The starting design is an antibody Fv set against a glutamine amidotransferase domain-containing protein from Symbiobacterium thermophilum. Its heavy chain (HC) lies across the target's helices and neighbouring loops, while its light chain (LC) meets an adjoining patch of strand and loop. All structures and binding effects here come from computation rather than measurement.

Target: MLAICHGMQMLNEILGGSLWPRIFPKAESQRHAQTAPPDQPWHPLRVLPGSLLAASLGTTETMVNSFHVQAVRRPGEGVQITGYSADGVVEAIECPAYPFVVGVQFHPERLLRTNSHMLNLFKAFVAAAAEHAEERCADAAACKN

Starting design: VH: EVQLQQSGAELVRPGALVKLSCKASGFPFTVSIDHWVKQRPEQGLELIGWISLFNGDQIYDPKFQDKASITADTSSNTAYLQLSSLTSEDTAVYYCARSYYTPMGYWGQGTTLTVSS VL: DIKMTQSPSSMSASLGESVTITCKASRDVFLGLSWYQQKPWKSPKTLIYYDSRLYDGVPSRFSGSGSGQDYSLTISSLESDDTATYYCLQELSSSSTFGSGTKLELK

Computed backbone of the complex, before any changes:
């Protein structure tokens, strides 16, 4: 699973976590609702080392877009926070109980032309989805006997 | 069960080049990070650098940028550490460690490299 | 770029005691700090990651704490099997750094 923007927030809430109903930036550089087009980077992302996100991006730091006023407050059950903006707002989560569950607060699909790390993220998701489909087919065959 | 199997001990001469390997098994897929760690005799741990097994992107500690080259073969889930222009300072045990959700959660057995004339 | 100051360099303690090992970073390393145990002639083993999260299978008598620049590993109810060298690691910058290590002996 790759959960994007509101999808990440929903994943966290479904697992029992909470959201800040609104975040209030102290400066324009800390605004998470950008006024520039979505294909333009807005603020830094810091990714925790050893996360699936770090492995998928191939880096622990990059620039991302931002189009949100809510943010993860408390992680849900089995949710691990794995990315932040410079102001400490949660930008990524993961669920280690599954082979690949990554949530991101930014829109990587809008950065594909300007940030090669974002294409790598989608390639990792597609690879994980392909492996899951093969496992499901193999398990179904094994259960026949 | 995840296991990291490193290549065998190496005895090499100064000025030579060596390539060490670290093969992972038991991972559900190859989206992971391989780290290389050096430990000289009776010394502490030094991080050399790391590579994403998925896309081949790599980061080095500045001390090792001219000494080490980290590569990976994603299809075999294997990472490699190449060391060049070997000197006695390169005599050490070299560990690989793999991050999958957990930073360096899995460690190989180590490879002893001896550089001797 | 980030300097790690680990202390003490060595220590002795008795069975059942509690000990604390510290690491101080030259800059904030929020969630980028981990702790490792290495026994003689063995590979390192992960104890704590993301400042305070316990790695699977590690006894709960190991705990990590701290924030910002100051971090600690506490080992309560010491057992003879805890004789090892302990290392911290920060991995938040492009230049990751291990601490110099703390050799713990049970006496």
């Amino acid at each position: 699973m790759l959960a994007i923007c509101h999808g990440m927030q929903m994943l966290n809430e479904i697992l029992g976590g909470s959201l800040w109903p609104r975040i209030f930036p102290k400066a324009e550089s800390q605004r998470h609702a950008q006024t520039a087009p979505p294909d333009q980077p807005w603020h830094p992302l810091r990714v925790l080392p050893g996360s699936l996100l770090a492995a998928s991006l191939g880096t622990t730091e990059t620039m991302v877009n931002s189009f949100h006023v809510q943010a993860v407050r408390r992680p849900g059950e089995g949710v691990q926070i794995t990315g932040y903006s410079a102001d400490g707002v949660v930008e990524a989560i993961e669920c280690p109980a599954y082979p690949f569950v990554v949530g991101v607060q930014f829109h990587p699909e809008r950065l594909l032309r300007t940030n090669s790390h974002m294409l790598n993220l989608f390639k990792a998701f597609v690879a994980a989805a392909a492996e899951h489909a093969e496992e499901r087919c193999a398990d179904a065959a094994a259960c026949k006997n | 069960e995840v296991q990291l199997q490193q290549s065998g001990a190496e005895l090499v001469r100064p000025g030579a080049l060596v390539k060490l390997s670290c093969k992972a098994s038991g991972f559900p897929f190859t989206v992971s990070i391989d780290h290389w760690v050096k430990q000289r005799p009776e010394q502490g741990l030094e991080l050399i650098g790391w590579i994403s097994l998925f896309n081949g992107d790599q980061i080095y500690d500045p001390k090792f940028q001219d000494k080490a080259s980290i590569t990976a073969d994603t299809s075999s889930n294997t990472a490699y550490l190449q060391l060049s222009s070997l000197t006695s300072e390169d005599t050490a045990v070299y560990y690989c460690a793999r991050s999958y959700y957990t930073p360096m959660g899995y460690w190989g057995q180590g490879t002893t490299l001896t550089v001797s004339s | 770029d980030i300097k790690m100051t680990q202390s003490p360099s060595s220590m002795s303690a008795s069975l059942g005691e509690s000990v604390t090992i510290t690491c101080k970073a030259s800059r904030d390393v929020f969630l980028g700090l981990s702790w490792y145990q290495q026994k003689p002639w063995k590979s390192p083993k992960t104890l704590i990651y993301y400042d305070s999260r316990l790695y699977d299978g590690v006894p709960s008598r190991f705990s990590g704490s701290g924030s910002g620049q100051d971090y600690s590993l506490t080992i309560s109810s010491l057992e003879s099997d805890d004789t090892a060298t302990y290392y911290c690691l920060q991995e938040l910058s492009s230049s990751s750094t291990f601490g110099s290590g703390t050799k713990l002996e049970l006496k």

Numbering runs sequentially along each chain, not by an antibody scheme. Binder residues are marked HC or LC; unmarked residues in a contact belong to the target. Each design is compared with the reference, the best design so far.

## LC Tyr50→Thr

Q: With LC Tyr50→Thr, does the binder become less sticky toward the target?

A: Yes, it is predicted to be far less sticky. In CDR-L2, the tyrosine rests against target Leu48 and Gln80. Threonine yields no reliable model of the complex, but its short side chain plausibly cannot cover the same surface. The starting design remains the reference.

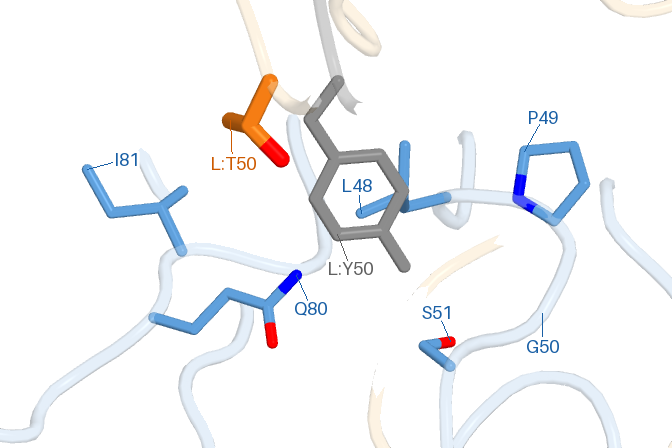
LC Tyr50→Thr near target Leu48 and Gln80, with the old side chain gray, the new one orange and target residues blue. These views use one predicted model apiece and draw its polar contacts as dashes; only those that persist from model to model count as bonds in the text.

## HC Tyr101→Trp

Q: What happens to binding when the binder carries HC Tyr101→Trp?

A: Predicted binding deteriorates sharply. This CDR-H3 tyrosine nestles among target Leu52, Glu94, Cys95, Pro96 and Pro99, and hydrogen-bonds to the backbone of Cys95, Tyr98 and Val101. The variant cannot be placed with confidence. Tryptophan is bulkier and lacks the hydroxyl, so it probably fits this niche poorly. Tyrosine stays.

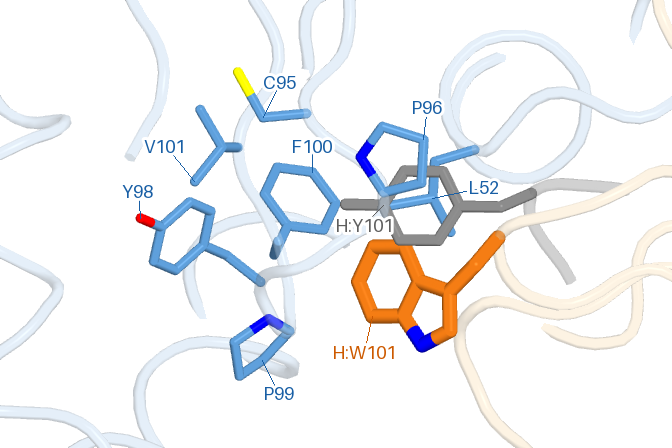
HC Tyr101→Trp beside target Leu52, Cys95 and Pro99.

## HC Asn55→Thr

Q: Would HC Asn55→Thr likely compromise the hold on the target?

A: Unlikely; the hold is predicted to tighten greatly. In CDR-H2, asparagine's hydrogen bond to the target Ser56 backbone gives way to threonine packing against Gly58 and Asn120. A compact, branched side chain may suit this spot better. CDR-H3 contacts also shift: HC Tyr100 loses Leu52 and its bond to Pro99, while HC Tyr101 trades a bond to Cys95 for one to Pro99. This design becomes the reference.

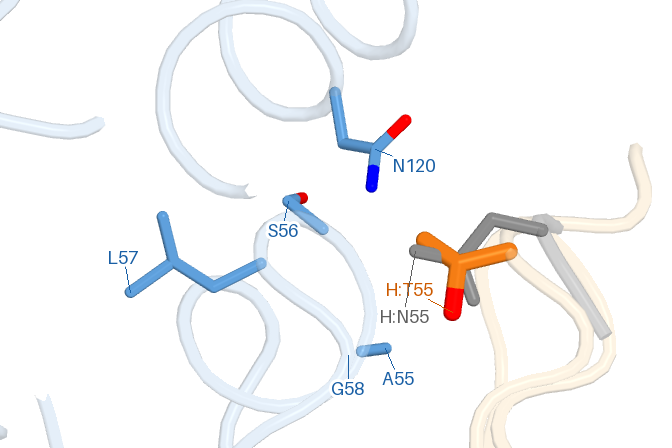
HC Asn55→Thr with target Ser56, Gly58 and Asn120.

## HC Ile33→Leu

Q: Does HC Ile33→Leu make the binder less sticky?

A: No, it is modelled as stickier. Both side chains, in CDR-H1, touch target Gly50, Ala54 and Ala55, so local contacts alone do not explain the gain. Leucine's different branching may seat the loops better, since HC Tyr100 regains Leu52 and Pro99 and HC Phe29 meets Pro99, although HC Tyr101 and LC Arg53 each lose a hydrogen bond. The reference now carries HC Asn55→Thr/Ile33→Leu.

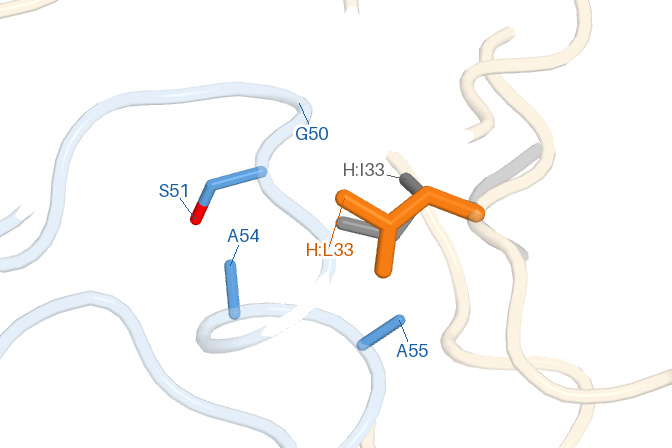
HC Ile33→Leu facing target Gly50, Ala54 and Ala55.

## LC Arg53→Lys

Q: How does binding respond to LC Arg53→Lys?

A: It is expected to stay level. The CDR-L2 arginine leans on target Gln80 and hydrogen-bonds to the Val79 backbone; lysine bonds to Gln80 instead. Either long, positive side chain apparently finds a partner here. The reference is unchanged.

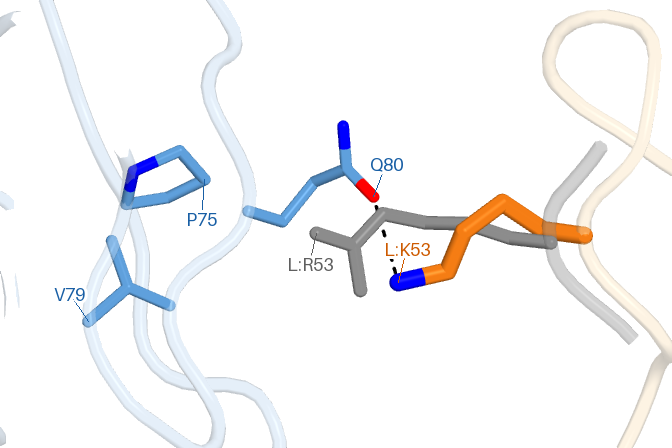
LC Arg53→Lys next to target Val79 and Gln80.

## HC Val31→Tyr

Q: Would HC Val31→Tyr compromise the hold?

A: Yes, the computed hold weakens. This CDR-H1 valine fits among target Leu52, Ala55, Ser56 and Ala124. Tyrosine reaches Phe100 and Ala128, bonding to the latter's backbone, but gives up Ala55 and Ser56, and HC Phe29 loses Pro99 and Glu131. The larger ring seems to disturb more packing than it repays. Valine stays.

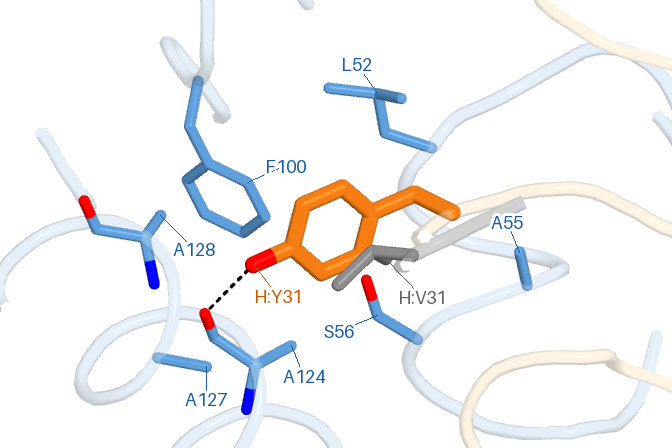
HC Val31→Tyr among target Leu52, Ala55, Ser56 and Ala128.

## HC Pro28→Thr

Q: With HC Pro28→Thr, is the binder less sticky?

A: No, it is predicted to be about equally sticky. Either residue only grazes target Glu131 and Glu135, suggesting that this edge of CDR-H1 contributes little. The reference keeps proline.

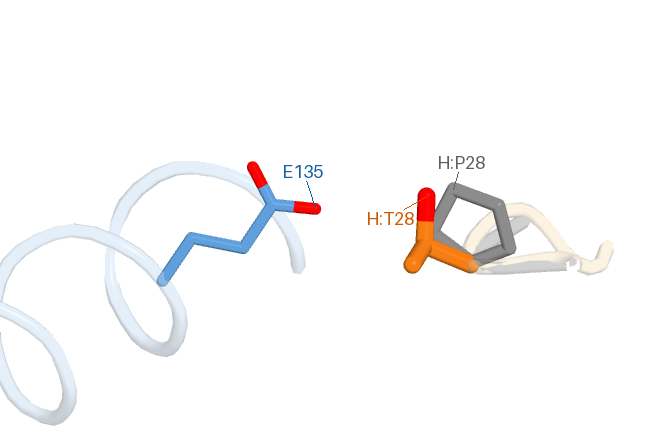
HC Pro28→Thr near target Glu135.

## HC Leu33→Pro

Q: What happens to binding with HC Leu33→Pro?

A: Computed binding deteriorates severely. Leucine covers target Gly50, Ala54 and Ala55, whereas proline gives no trustworthy bound structure. Proline has less reach than leucine or isoleucine, constrains the backbone and lacks an amide hydrogen, so it may distort CDR-H1. Leucine is retained.

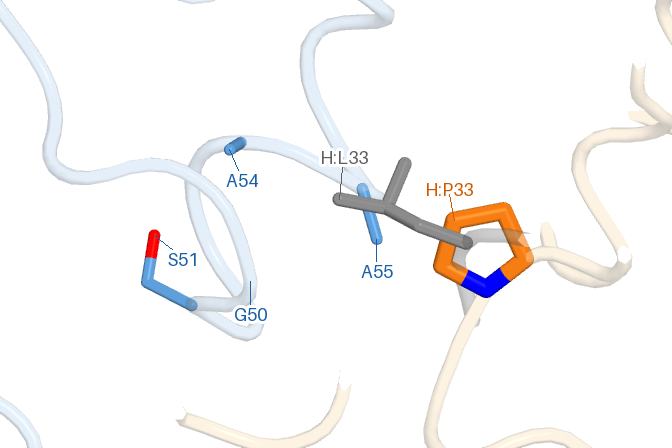
HC Leu33→Pro opposite target Gly50, Ala54 and Ala55.

## LC Phe30→Leu

Q: Is LC Phe30→Leu likely to loosen the hold?

A: Unlikely; the modelled hold stays about the same. In the reference, this CDR-L1 residue hydrogen-bonds through its backbone to target Tyr84. Leucine packs against Tyr84 instead, so an aromatic ring appears unnecessary. The reference stands.

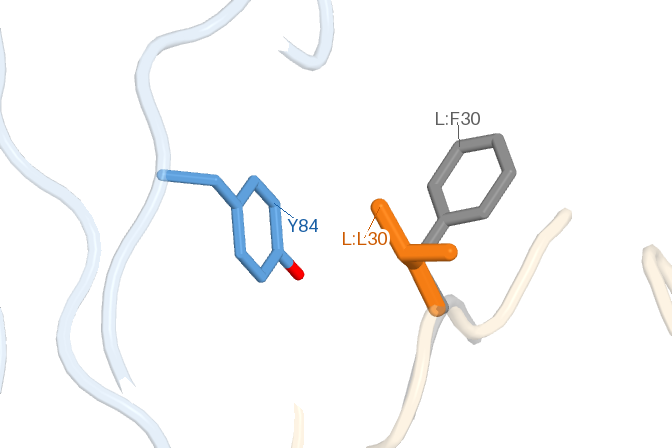
LC Phe30→Leu beside target Tyr84.

## LC Glu91→Ser

Q: Does the binder lose stickiness with LC Glu91→Ser?

A: No, predicted stickiness is much the same. Serine keeps this CDR-L3 position against target Pro49, though the hydrogen bond from its backbone to Arg46 disappears. Neither that bond nor the negative charge seems essential. The substitution is not carried forward.

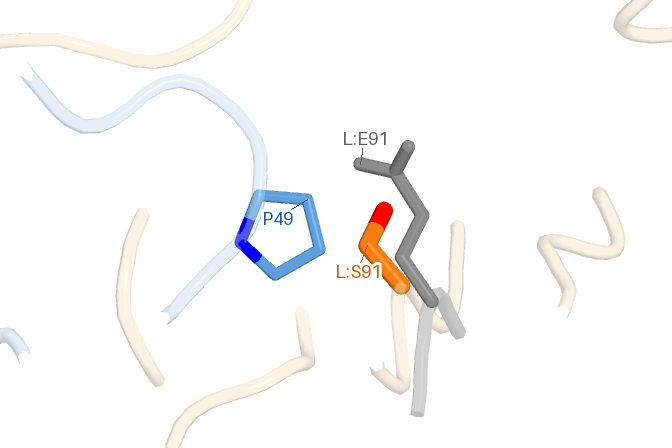
LC Glu91→Ser at target Pro49.

## HC Tyr101→Ala

Q: What becomes of binding with HC Tyr101→Ala?

A: It is predicted to deteriorate. Alanine merely brushes target Glu94 and Pro96, giving up tyrosine's packing and its hydrogen bonds to the backbone of Cys95, Tyr98, Phe100 and Val101. HC Tyr100 also loses its bond to Pro99. With both smaller and larger replacements faring worse, the niche appears matched to tyrosine, which stays.

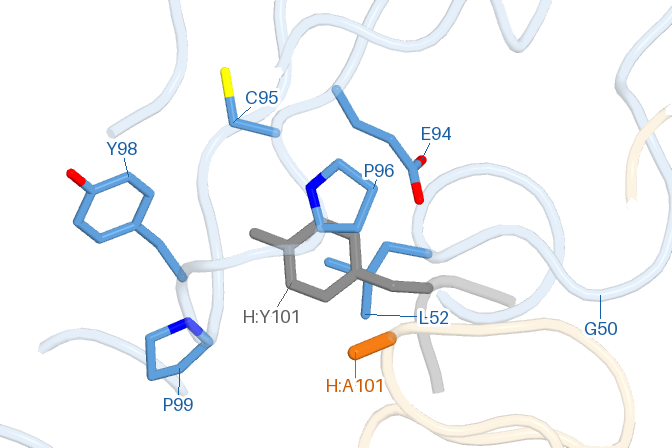
HC Tyr101→Ala with target Glu94, Cys95, Pro96 and Tyr98.

## LC Leu92→Phe

Q: Would LC Leu92→Phe compromise the hold?

A: Unlikely; the hold is expected to stay about the same. The CDR-L3 leucine hardly reaches target Arg46 and Tyr84. Phenylalanine lies against Arg46, and nearby LC contacts rearrange, but added contact at this rim apparently buys little. The reference keeps leucine.

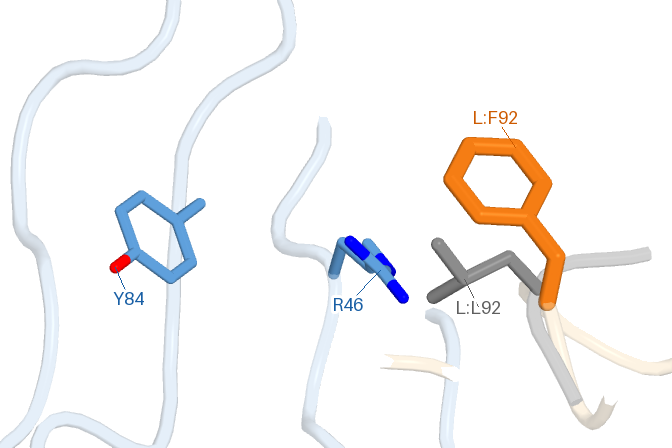
LC Leu92→Phe near target Arg46 and Tyr84.

## LC Ser93→Asp

Q: With LC Ser93→Asp, does the binder become less sticky?

A: No, it is computed to be about as sticky. Serine in CDR-L3 only skims target Arg46. Aspartate forms a salt bridge with it but also sits against the negative Glu61, so attraction and repulsion may cancel. Serine stays.

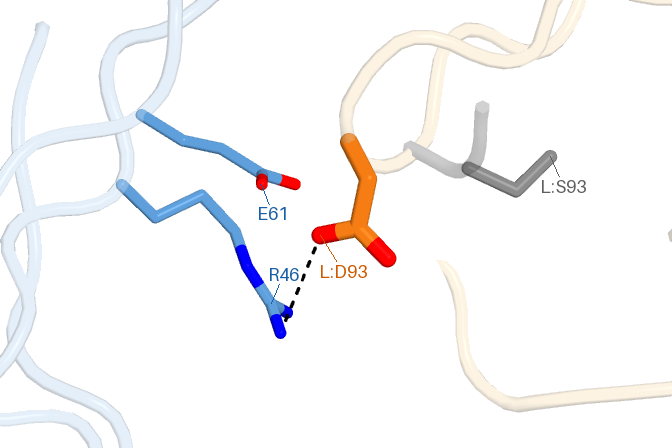
LC Ser93→Asp with target Arg46 and Glu61.

## LC Tyr50→Phe

Q: What happens to binding when the binder carries LC Tyr50→Phe?

A: Predicted binding stays level. Phenylalanine loses the reference's hydrogen bond to the target Pro49 backbone, but keeps Leu48 and Gln80 and adds Thr82. Set beside the threonine result, this suggests that the ring matters more than the hydroxyl. The reference is unchanged.

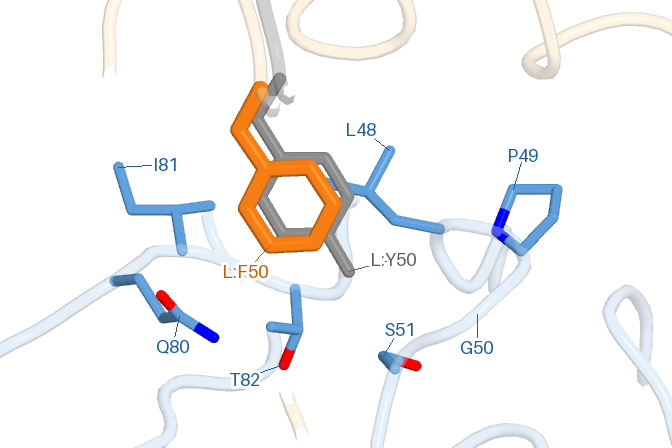
LC Tyr50→Phe against target Leu48, Pro49, Gln80 and Thr82.

## What the target asks of a binder

The best design carries HC Asn55→Thr/Ile33→Leu and is predicted to bind far better than the start.

Final design: VH: EVQLQQSGAELVRPGALVKLSCKASGFPFTVSLDHWVKQRPEQGLELIGWISLFTGDQIYDPKFQDKASITADTSSNTAYLQLSSLTSEDTAVYYCARSYYTPMGYWGQGTTLTVSS VL: DIKMTQSPSSMSASLGESVTITCKASRDVFLGLSWYQQKPWKSPKTLIYYDSRLYDGVPSRFSGSGSGQDYSLTISSLESDDTATYYCLQELSSSSTFGSGTKLELK

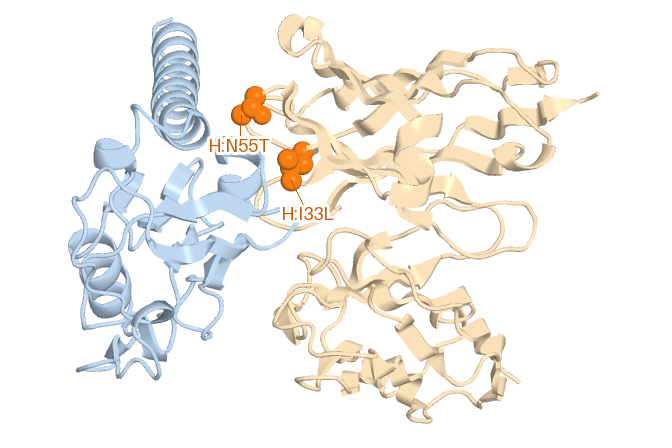
The whole final complex, target pale blue and binder pale orange, with side chains that differ from the start as orange spheres.

The predictions favor tyrosine at HC 101, filling the niche by target Leu52 and Pro99 and bonding to its backbone, and an aromatic ring at LC 50, over Leu48 and Gln80. Along the target's helices they favor modest aliphatic side chains, valine at HC 31 and leucine at HC 33, with threonine at HC 55 against Gly58 and Asn120.

HC 28 and LC 30, 53, 91, 92 and 93 each tolerate the substitution tried, without predicted gain even from a new salt bridge. The predictions argue against tryptophan or alanine at HC 101, a bulky ring at HC 31, proline at HC 33, and trading the ring at LC 50 for a short side chain.